# Nanobody mutations against a Paenibacillus Se/S carrier-like protein

The target is a putative Se/S carrier protein-like domain-containing protein from Paenibacillus.

Target sequence: MNGTEAEEWLLAFDSTQHALRMEMLMDYLELDIDTCPTPAQITAGCALSIQFQPDDLEAVRTLIRTERIEIRGIFYKQDDQYIQLIESVEE

Starting nanobody (numbered sequentially, not by an antibody scheme): EVQLVESGGGLVQPGGSLRLSCAASGRTFSIYIMGWFRQAPGKGRELVASITSSDGSTYYPDSVEGRFTISRDNAKRMVYLQMNSLRAEDTAVYYCAALAPVGPNKLVWYWGQGTQVTVSS

Predicted structure:
């Protein structure tokens, strides 16, 4: 999958509460993450995002579902643009 | 870089109150979130209160909602945690923490050394 070698994957939040909960859960599972300000391309203001490794995408999606984490979206960076991962219809 | 020093911990009876203080120094103008975490022996670290720099919004988990209050004094660079109606399960080491930049696109938690709170009859 050559097109999925983007350097940066972000989990973006509108809720500071959910960002902090997710950060602690991901850190507890020892995922390699970096917390960062949400890029202006995605939203203005002092929102938080968590950068994570592409190989951990399924673990991240599982945590969001099982812990009922509210997110803005999952994004990846390609050619200086953040592209939102479009989720399939889910129950 | 941010440095944090907690104080105010101690031994208190169930139903009692205690006020923790946290003095922040360094690049405090860049802090996004101040918070209090606690860790009981053999358990993971738990967020018990946070306050945002942007609008002062606060958060508490259900376990302390209504009993704990976070506040801050920006002029003195202080953050406080008022703990009322303390219970045995509140016994833990309490850490002051600040989420702040270490680089242009990276935020990290800075931690104090912790202060022990023991609730016991």
């Amino acid at each position: 999958m050559n097109g999925t070698e983007a350097e940066e994957w972000l989990l973006a939040f509108d809720s500071t509460q959910h960002a902090l909960r997710m950060e602690m859960l991901m850190d507890y599972l020892e995922l390699d993450i970096d917390t960062c300000p949400t890029p202006a391309q995605i939203t203005a203001g002092c929102a938080l995002s968590i950068q994570f490794q592409p190989d951990d995408l399924e673990a991240v999606r599982t945590l969001i579902r099982t812990e009922r984490i509210e997110i803005r979206g999952i994004f990846y960076k390609q050619d200086d643009q953040y592209i939102q991962l479009i989720e399939s219809v889910e129950e | 870089e941010v440095q944090l020093v907690e104080s105010g911990g101690g031994l208190v009876q169930p139903g009692g109150s205690l006020r923790l203080s946290c003095a922040a120094s360094g690049r405090t103008f860049s802090i996004y979130i101040m918070g209090w975490f606690r860790q009981a022996p053999g358990k993971g670290r738990e967020l018990v209160a946070s306050i945002t720099s942007s609008d002062g919004s606060t958060y508490y988990p259900d376990s302390v909602e209504g009993r704990f209050t976070i506040s801050r004094d920006n002029a003195k660079r202080m953050v406080y945690l008022q703990m009322n109606s303390l219970r045995a399960e509140d016994t833990a080491v309490y850490y002051c923490a600040a989420l702040a930049p270490v680089g242009p696109n990276k935020l990290v938690w800075y931690w104090g050394q912790g202060t022990q709170v023991t609730v016991s009859s």

All structures and binding outcomes here are computed predictions, not laboratory measurements.

## Leu107→Ile

The predicted effect of Leu107→Ile is a decrease in binding. In the parent, the best design so far, Leu107 of CDR3 lies against the target's Thr35, Cys36 and Pro37 and makes a backbone-to-backbone hydrogen bond with Thr35. The mutant has no reliable docked position. Isoleucine is equally hydrophobic but branches nearer the backbone, so this site probably selects for shape.

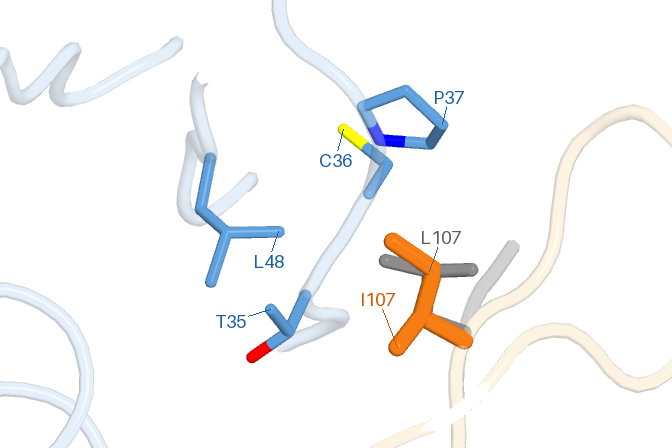
Leu107→Ile beside Thr35, Cys36 and Pro37, with the old side chain gray, the new one orange and target residues blue. Only one of the repeated predictions is pictured each time, with dashes for its possible hydrogen bonds; a bond that most other predictions lack is treated as absent in the text.

## Ser57→Gly and Leu107→Tyr

Ser57→Gly with Leu107→Tyr is a predicted step back from the parent. Ser57 in CDR2 has no lasting target contact, whereas Leu107 has several. A tyrosine ring may fit leucine's site poorly, but the mutant's placement is uncertain and either mutation could be responsible.

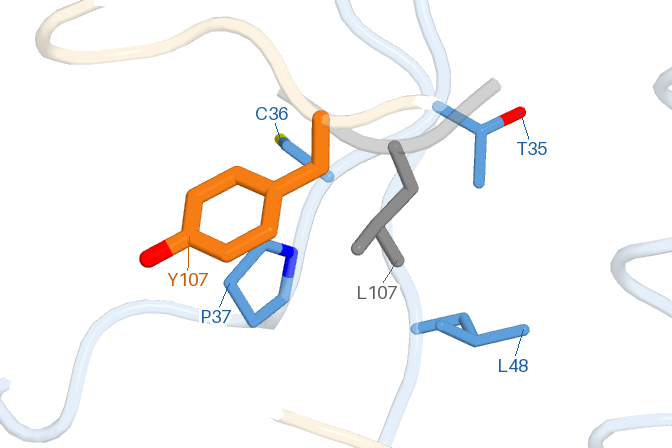
Leu107→Tyr with the target's Thr35, Cys36 and Pro37.

## Ile33→Val, Ser50→Arg and Tyr59→Phe

For Ile33→Val, Ser50→Arg and Tyr59→Phe together, we expect weaker binding than the parent's. On the target's helix, Ile33 of CDR1 covers Thr16 and Leu20, while in CDR2 Ser50 grazes Leu20 and Tyr59 meets Gln17. The mutations trim a hydrophobic side chain, put a charge near leucine and remove a hydroxyl. Any of these might explain the uncertain docking.

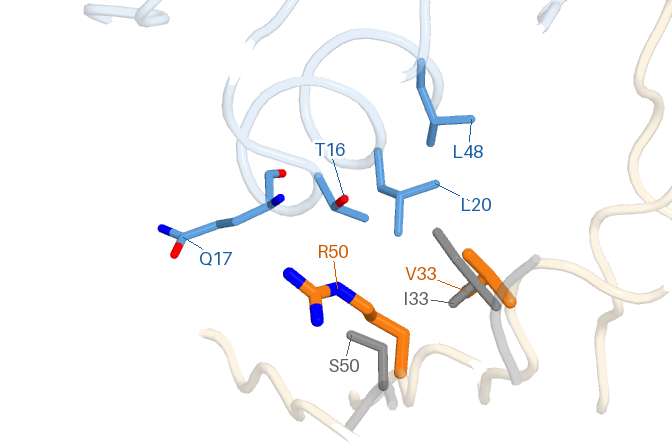
Ile33→Val and Ser50→Arg near the target's Thr16, Gln17 and Leu20.

## Ser50→Pro and Leu99→Phe

Think of Ser50→Pro with Leu99→Phe as a predicted downgrade. The parent's Leu99, in CDR3, rests on the target's Thr35 and Leu48. Phenylalanine may crowd that spot, or proline may distort the binder's strand at position 50. No dependable complex emerges to distinguish these possibilities.

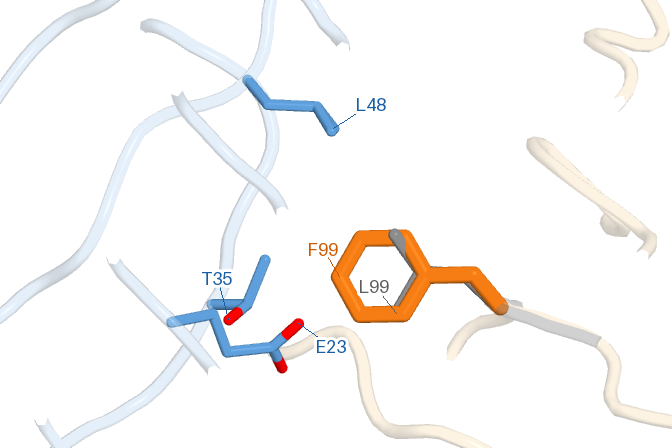
Leu99→Phe, overlaid on the parent's pose, near the target's Glu23, Thr35 and Leu48.

## Asn105→Gly and Leu107→Tyr

Carrying Asn105→Gly and Leu107→Tyr, the nanobody is predicted to bind more weakly than the parent. Asn105 in CDR3 only brushes the target's Thr35 to Pro37, where Leu107 sits firmly. The mutant's orientation is unresolved, and suspicion falls mainly on replacing the leucine.

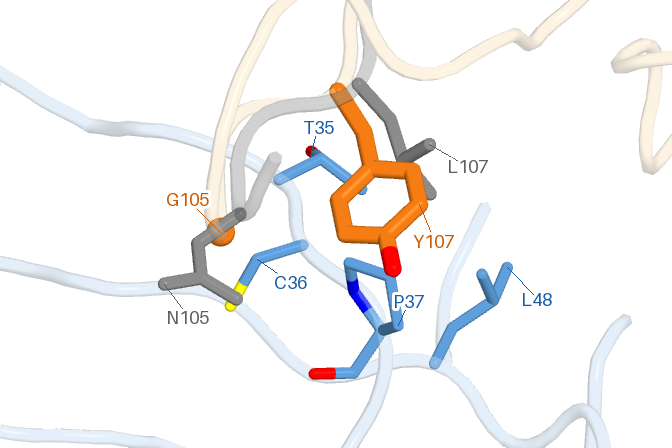
Asn105→Gly and Leu107→Tyr, overlaid on the parent's pose, beside the target's Thr35, Cys36 and Pro37.

## Ile33→Lys and Tyr59→Arg

Between the Ile33→Lys, Tyr59→Arg mutant and the parent, the better predicted binder is the parent. Two positive, flexible side chains replace residues that rest on the target's uncharged Thr16, Leu20 and Gln17. Burying charge without a partner is costly, which may be why no clear binding mode appears.

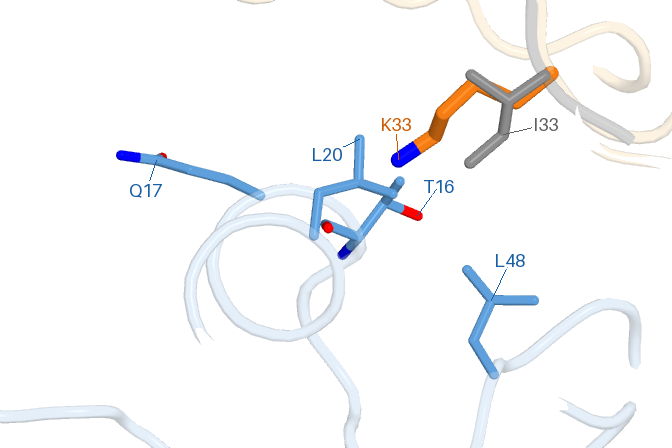
Ile33→Lys, overlaid on the parent's pose, near the target's Thr16, Gln17 and Leu20.

## Met34→Thr, Ser50→Phe and Asn105→Tyr

For Met34→Thr, Ser50→Phe and Asn105→Tyr, the predicted change is a large increase in binding. Where Ser50 only grazes the target's Leu20, Phe50 spreads across Thr16, Gln17 and Leu20. The binder's residue 34, in CDR1, has no steady contact before or after, and residue 105 stays marginal. The ring plausibly fills a gap against the helix, though its contribution is not isolated. All three mutations pass into the new parent.

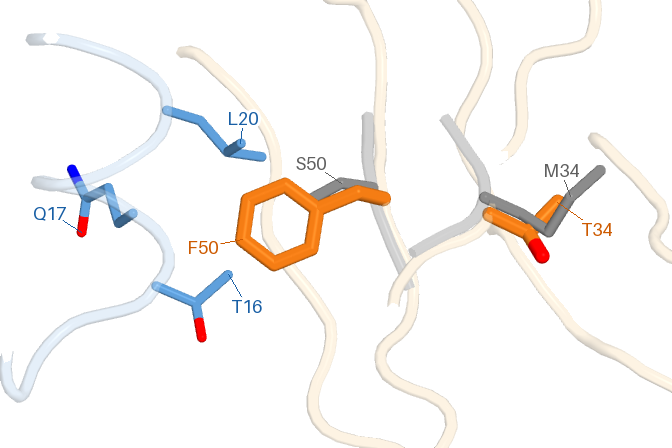
Ser50→Phe and Met34→Thr, shown with the target's Thr16, Gln17 and Leu20.

## Phe50→Arg, Ser54→Arg and Tyr105→Phe

Combining Phe50→Arg, Ser54→Arg and Tyr105→Phe gives a large predicted regression. One arginine replaces the ring on the helix, and another replaces the small CDR2 serine that touches the target's Cys46. Residue 105 has little contact to lose, so the bulky charges are the likelier reason the mutant cannot be placed reliably.

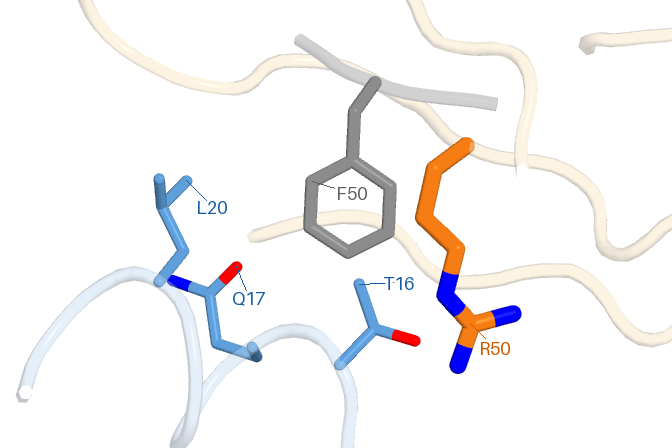
Phe50→Arg beside the target's Thr16, Gln17 and Leu20.

## Tyr32→Trp

For the Tyr32→Trp mutant, we expect much weaker binding than the parent's. Tyr32 in CDR1 lies on the target's Pro37 and Cys46. Aromatic rings stack well on proline, yet tryptophan yields no convincing complex. Its larger double ring may not fit, or tyrosine's hydroxyl may matter.

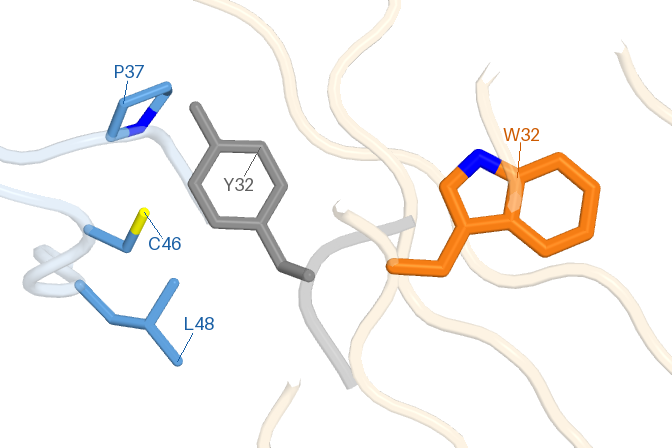
Tyr32→Trp, overlaid on the parent's pose, near the target's Pro37, Cys46 and Leu48.

## Thr52→Ile and Leu107→Tyr

Think of Thr52→Ile with Leu107→Tyr as a major downgrade in predicted binding. Thr52 in CDR2 lightly touches the target's Thr16, while Leu107 holds Thr35 to Pro37. Docking is again uncertain. Tyr107 has now fared poorly with three different partner mutations, which implicates it without clearing Ile52.

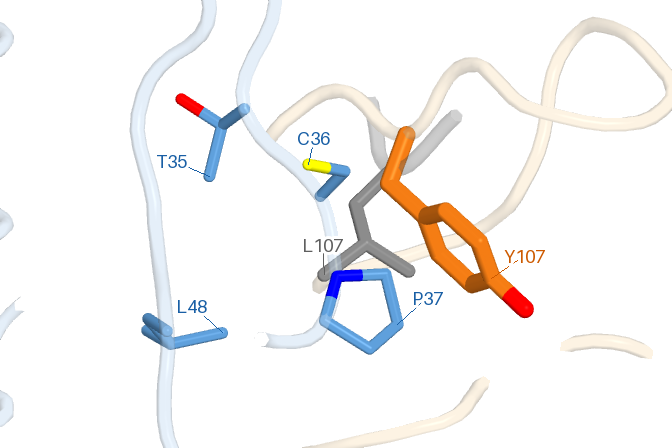
Leu107→Tyr beside the target's Thr35, Cys36 and Pro37.

## Tyr59→Leu

With Tyr59→Leu, the nanobody is predicted to bind far more weakly than the parent. Tyrosine offers the target's Gln17 a flat ring with a polar tip. Leucine has neither feature and leaves the pose unsettled. Phenylalanine and arginine also appeared here in weaker combinations, so both features may count.

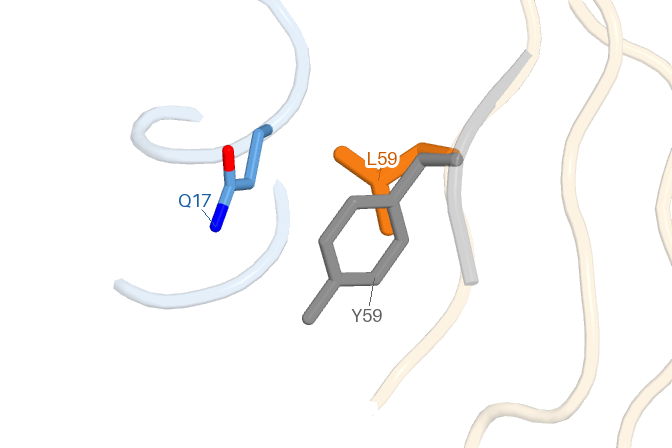
Tyr59→Leu, overlaid on the parent's pose, beside the target's Gln17.

## Phe50→Ser and Thr52→Ile

Of the Phe50→Ser, Thr52→Ile mutant and the parent, the parent is by far the better predicted binder. Serine is too short to cover the target's Thr16, Gln17 and Leu20 as the ring does, and no trustworthy pose remains. This supports a role for Phe50, although Ile52 may share the blame.

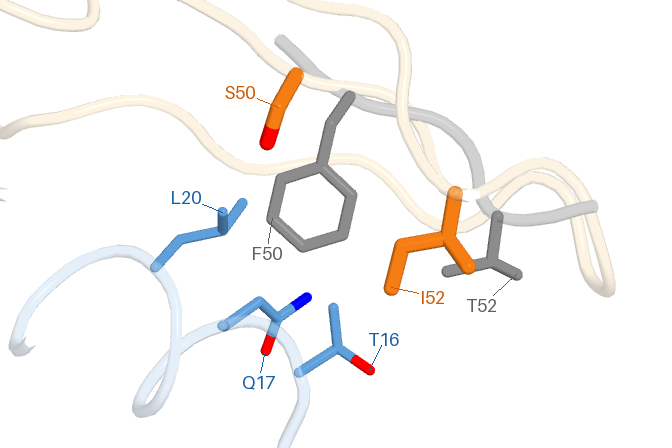
Phe50→Ser and Thr52→Ile near the target's Thr16, Gln17 and Leu20.

## Ser57→Glu

The predicted effect of Ser57→Glu is an increase in binding. Serine makes no steady contact, while the longer glutamate just reaches the target's Thr16. The gain belongs to this single mutation, but so faint a contact does not clearly explain it. Glu57 joins the parent.

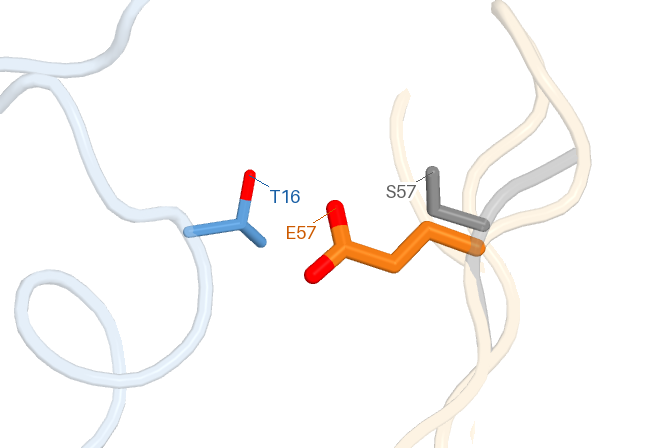
Ser57→Glu beside the target's Thr16.

## Tyr32→Trp in the Glu57 parent

Here Tyr32→Trp is a large predicted step back. This parent's Tyr32 rests on the target's Pro37 alone, and tryptophan again gives no reliable placement. Losing the tyrosine's Cys46 contact is therefore unlikely to be the whole explanation.

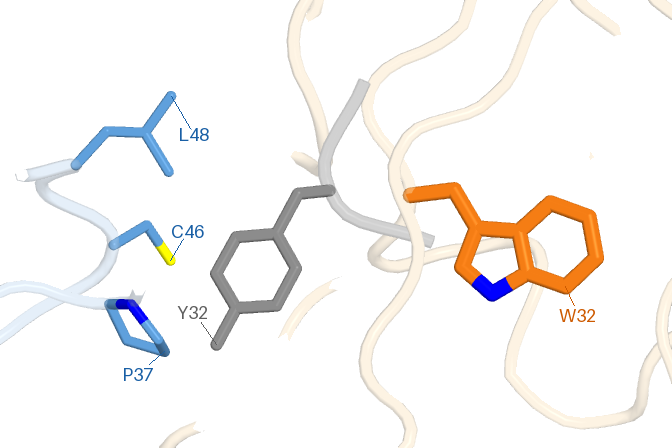
Tyr32→Trp, overlaid on the parent's pose, near the target's Pro37, Cys46 and Leu48.

## Thr52→Val and Leu99→Tyr

For Thr52→Val with Leu99→Tyr, we expect binding far below the parent's. Thr52 now sits against the target's Thr16, and Leu99 against Leu48. Valine keeps threonine's shape but drops its hydroxyl, while tyrosine, like phenylalanine earlier, adds bulk at position 99. Either could account for the poorly defined complex.

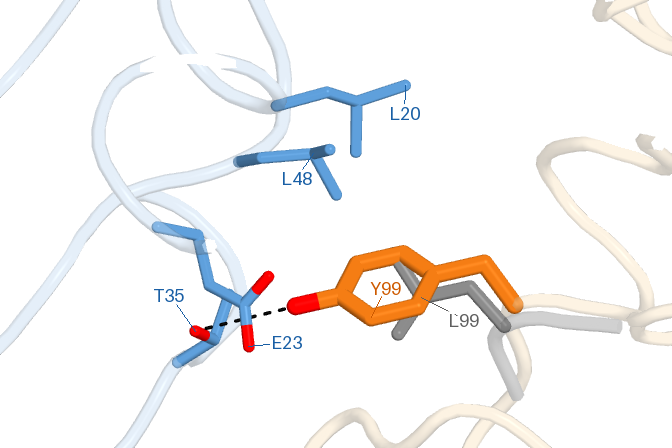
Leu99→Tyr near the target's Leu20, Glu23, Thr35 and Leu48.

## Gly103→Ser and Tyr105→Gly

Think of Gly103→Ser with Tyr105→Gly as a predicted upgrade. In CDR3, residue 103 makes no steady contact in either form, and residue 105 still only skims the target's Thr35 to Pro37. The contacts do not explain the gain, though the loop's preferred shape may change. Gly105 is evidently tolerated here, adding to the earlier suspicion of Tyr107. Both mutations are kept.

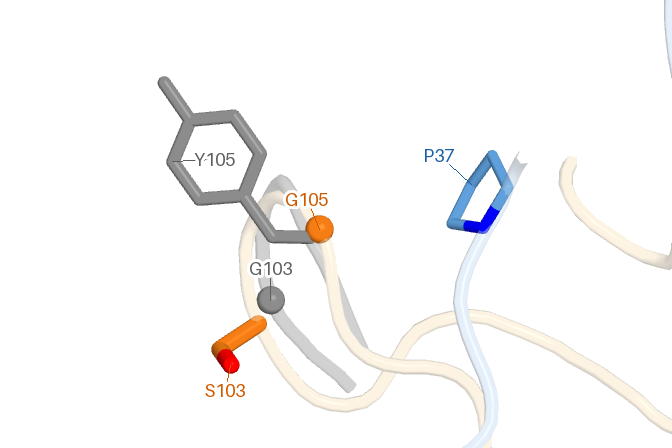
Gly103→Ser and Tyr105→Gly, shown with the target's Pro37.

## Tyr32→Trp in the Ser103, Gly105 parent

With Tyr32→Trp, this nanobody is predicted to bind much more weakly than its parent. Tyrosine's contact with the target's Pro37 again gives way to uncertain docking. The same result in three backgrounds suggests a local preference for tyrosine.

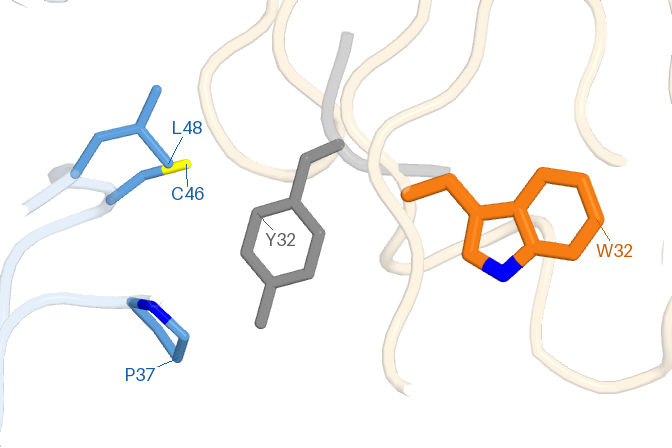
Tyr32→Trp near the target's Pro37, Cys46 and Leu48.

## Phe50→Ser and Glu57→Gly

Between the Phe50→Ser, Glu57→Gly mutant and the parent, the much better predicted binder is the parent. Ser50 keeps only a glancing contact with the target's Leu20, giving up Thr16 and Gln17, and Gly57 loses glutamate's light touch on Thr16. Reduced coverage of the helix is the likely cause, though the two effects cannot be separated.

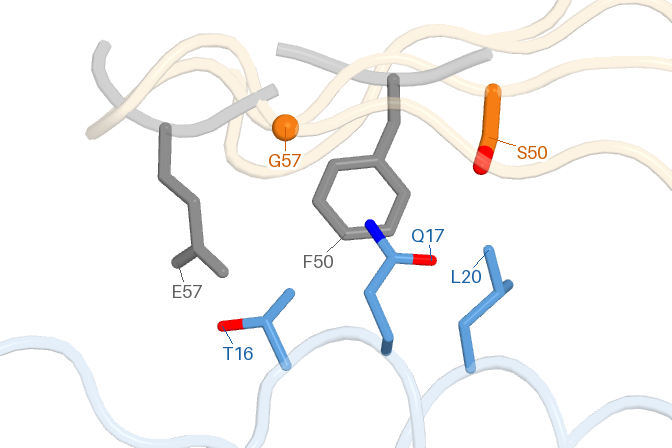
Phe50→Ser and Glu57→Gly near the target's Thr16, Gln17 and Leu20.

## The resulting design

The best design carries Met34→Thr, Ser50→Phe, Ser57→Glu, Gly103→Ser and Asn105→Gly. It is predicted to bind far better than the starting nanobody, with moderate confidence in the modelled interface.

Final sequence: EVQLVESGGGLVQPGGSLRLSCAASGRTFSIYITGWFRQAPGKGRELVAFITSSDGETYYPDSVEGRFTISRDNAKRMVYLQMNSLRAEDTAVYYCAALAPVSPGKLVWYWGQGTQVTVSS

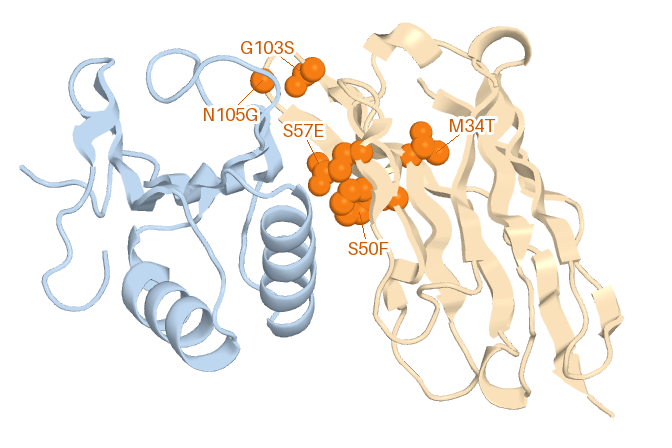
The final complex, with the target pale blue, the binder pale orange and side chains that differ from the start as orange spheres.

## What the target wants from a binder

Along the target's helix, the predictions favor largely nonpolar cover: Ile33 and Phe50 over Thr16 and Leu20, with Phe50 and Tyr59 against Gln17. The binder's Trp109 touches Leu20 and hydrogen-bonds to Glu23, and its framework Leu47 meets Met24. Glutamate is preferred to serine at the binder's position 57.

At the target's strands, they favor Leu107 along Thr35 to Pro37 with its backbone hydrogen bond, Tyr32 on Pro37 and Leu99 on Leu48. The binder's small Ser54 meets the target's Cys46 in a loop, and Lys106 forms a salt bridge with the target's Asp34. Leu47, Lys106 and Trp109 are never varied, so their importance is inferred from contacts alone.

The predictions argue most directly against Trp32, Leu59 and Ile107 in the binder. Evidence from combined mutations also discourages rings at 99 or 107, positive charges at 33, 50, 54 or 59, serine or proline at 50, and nonpolar replacements for Thr52.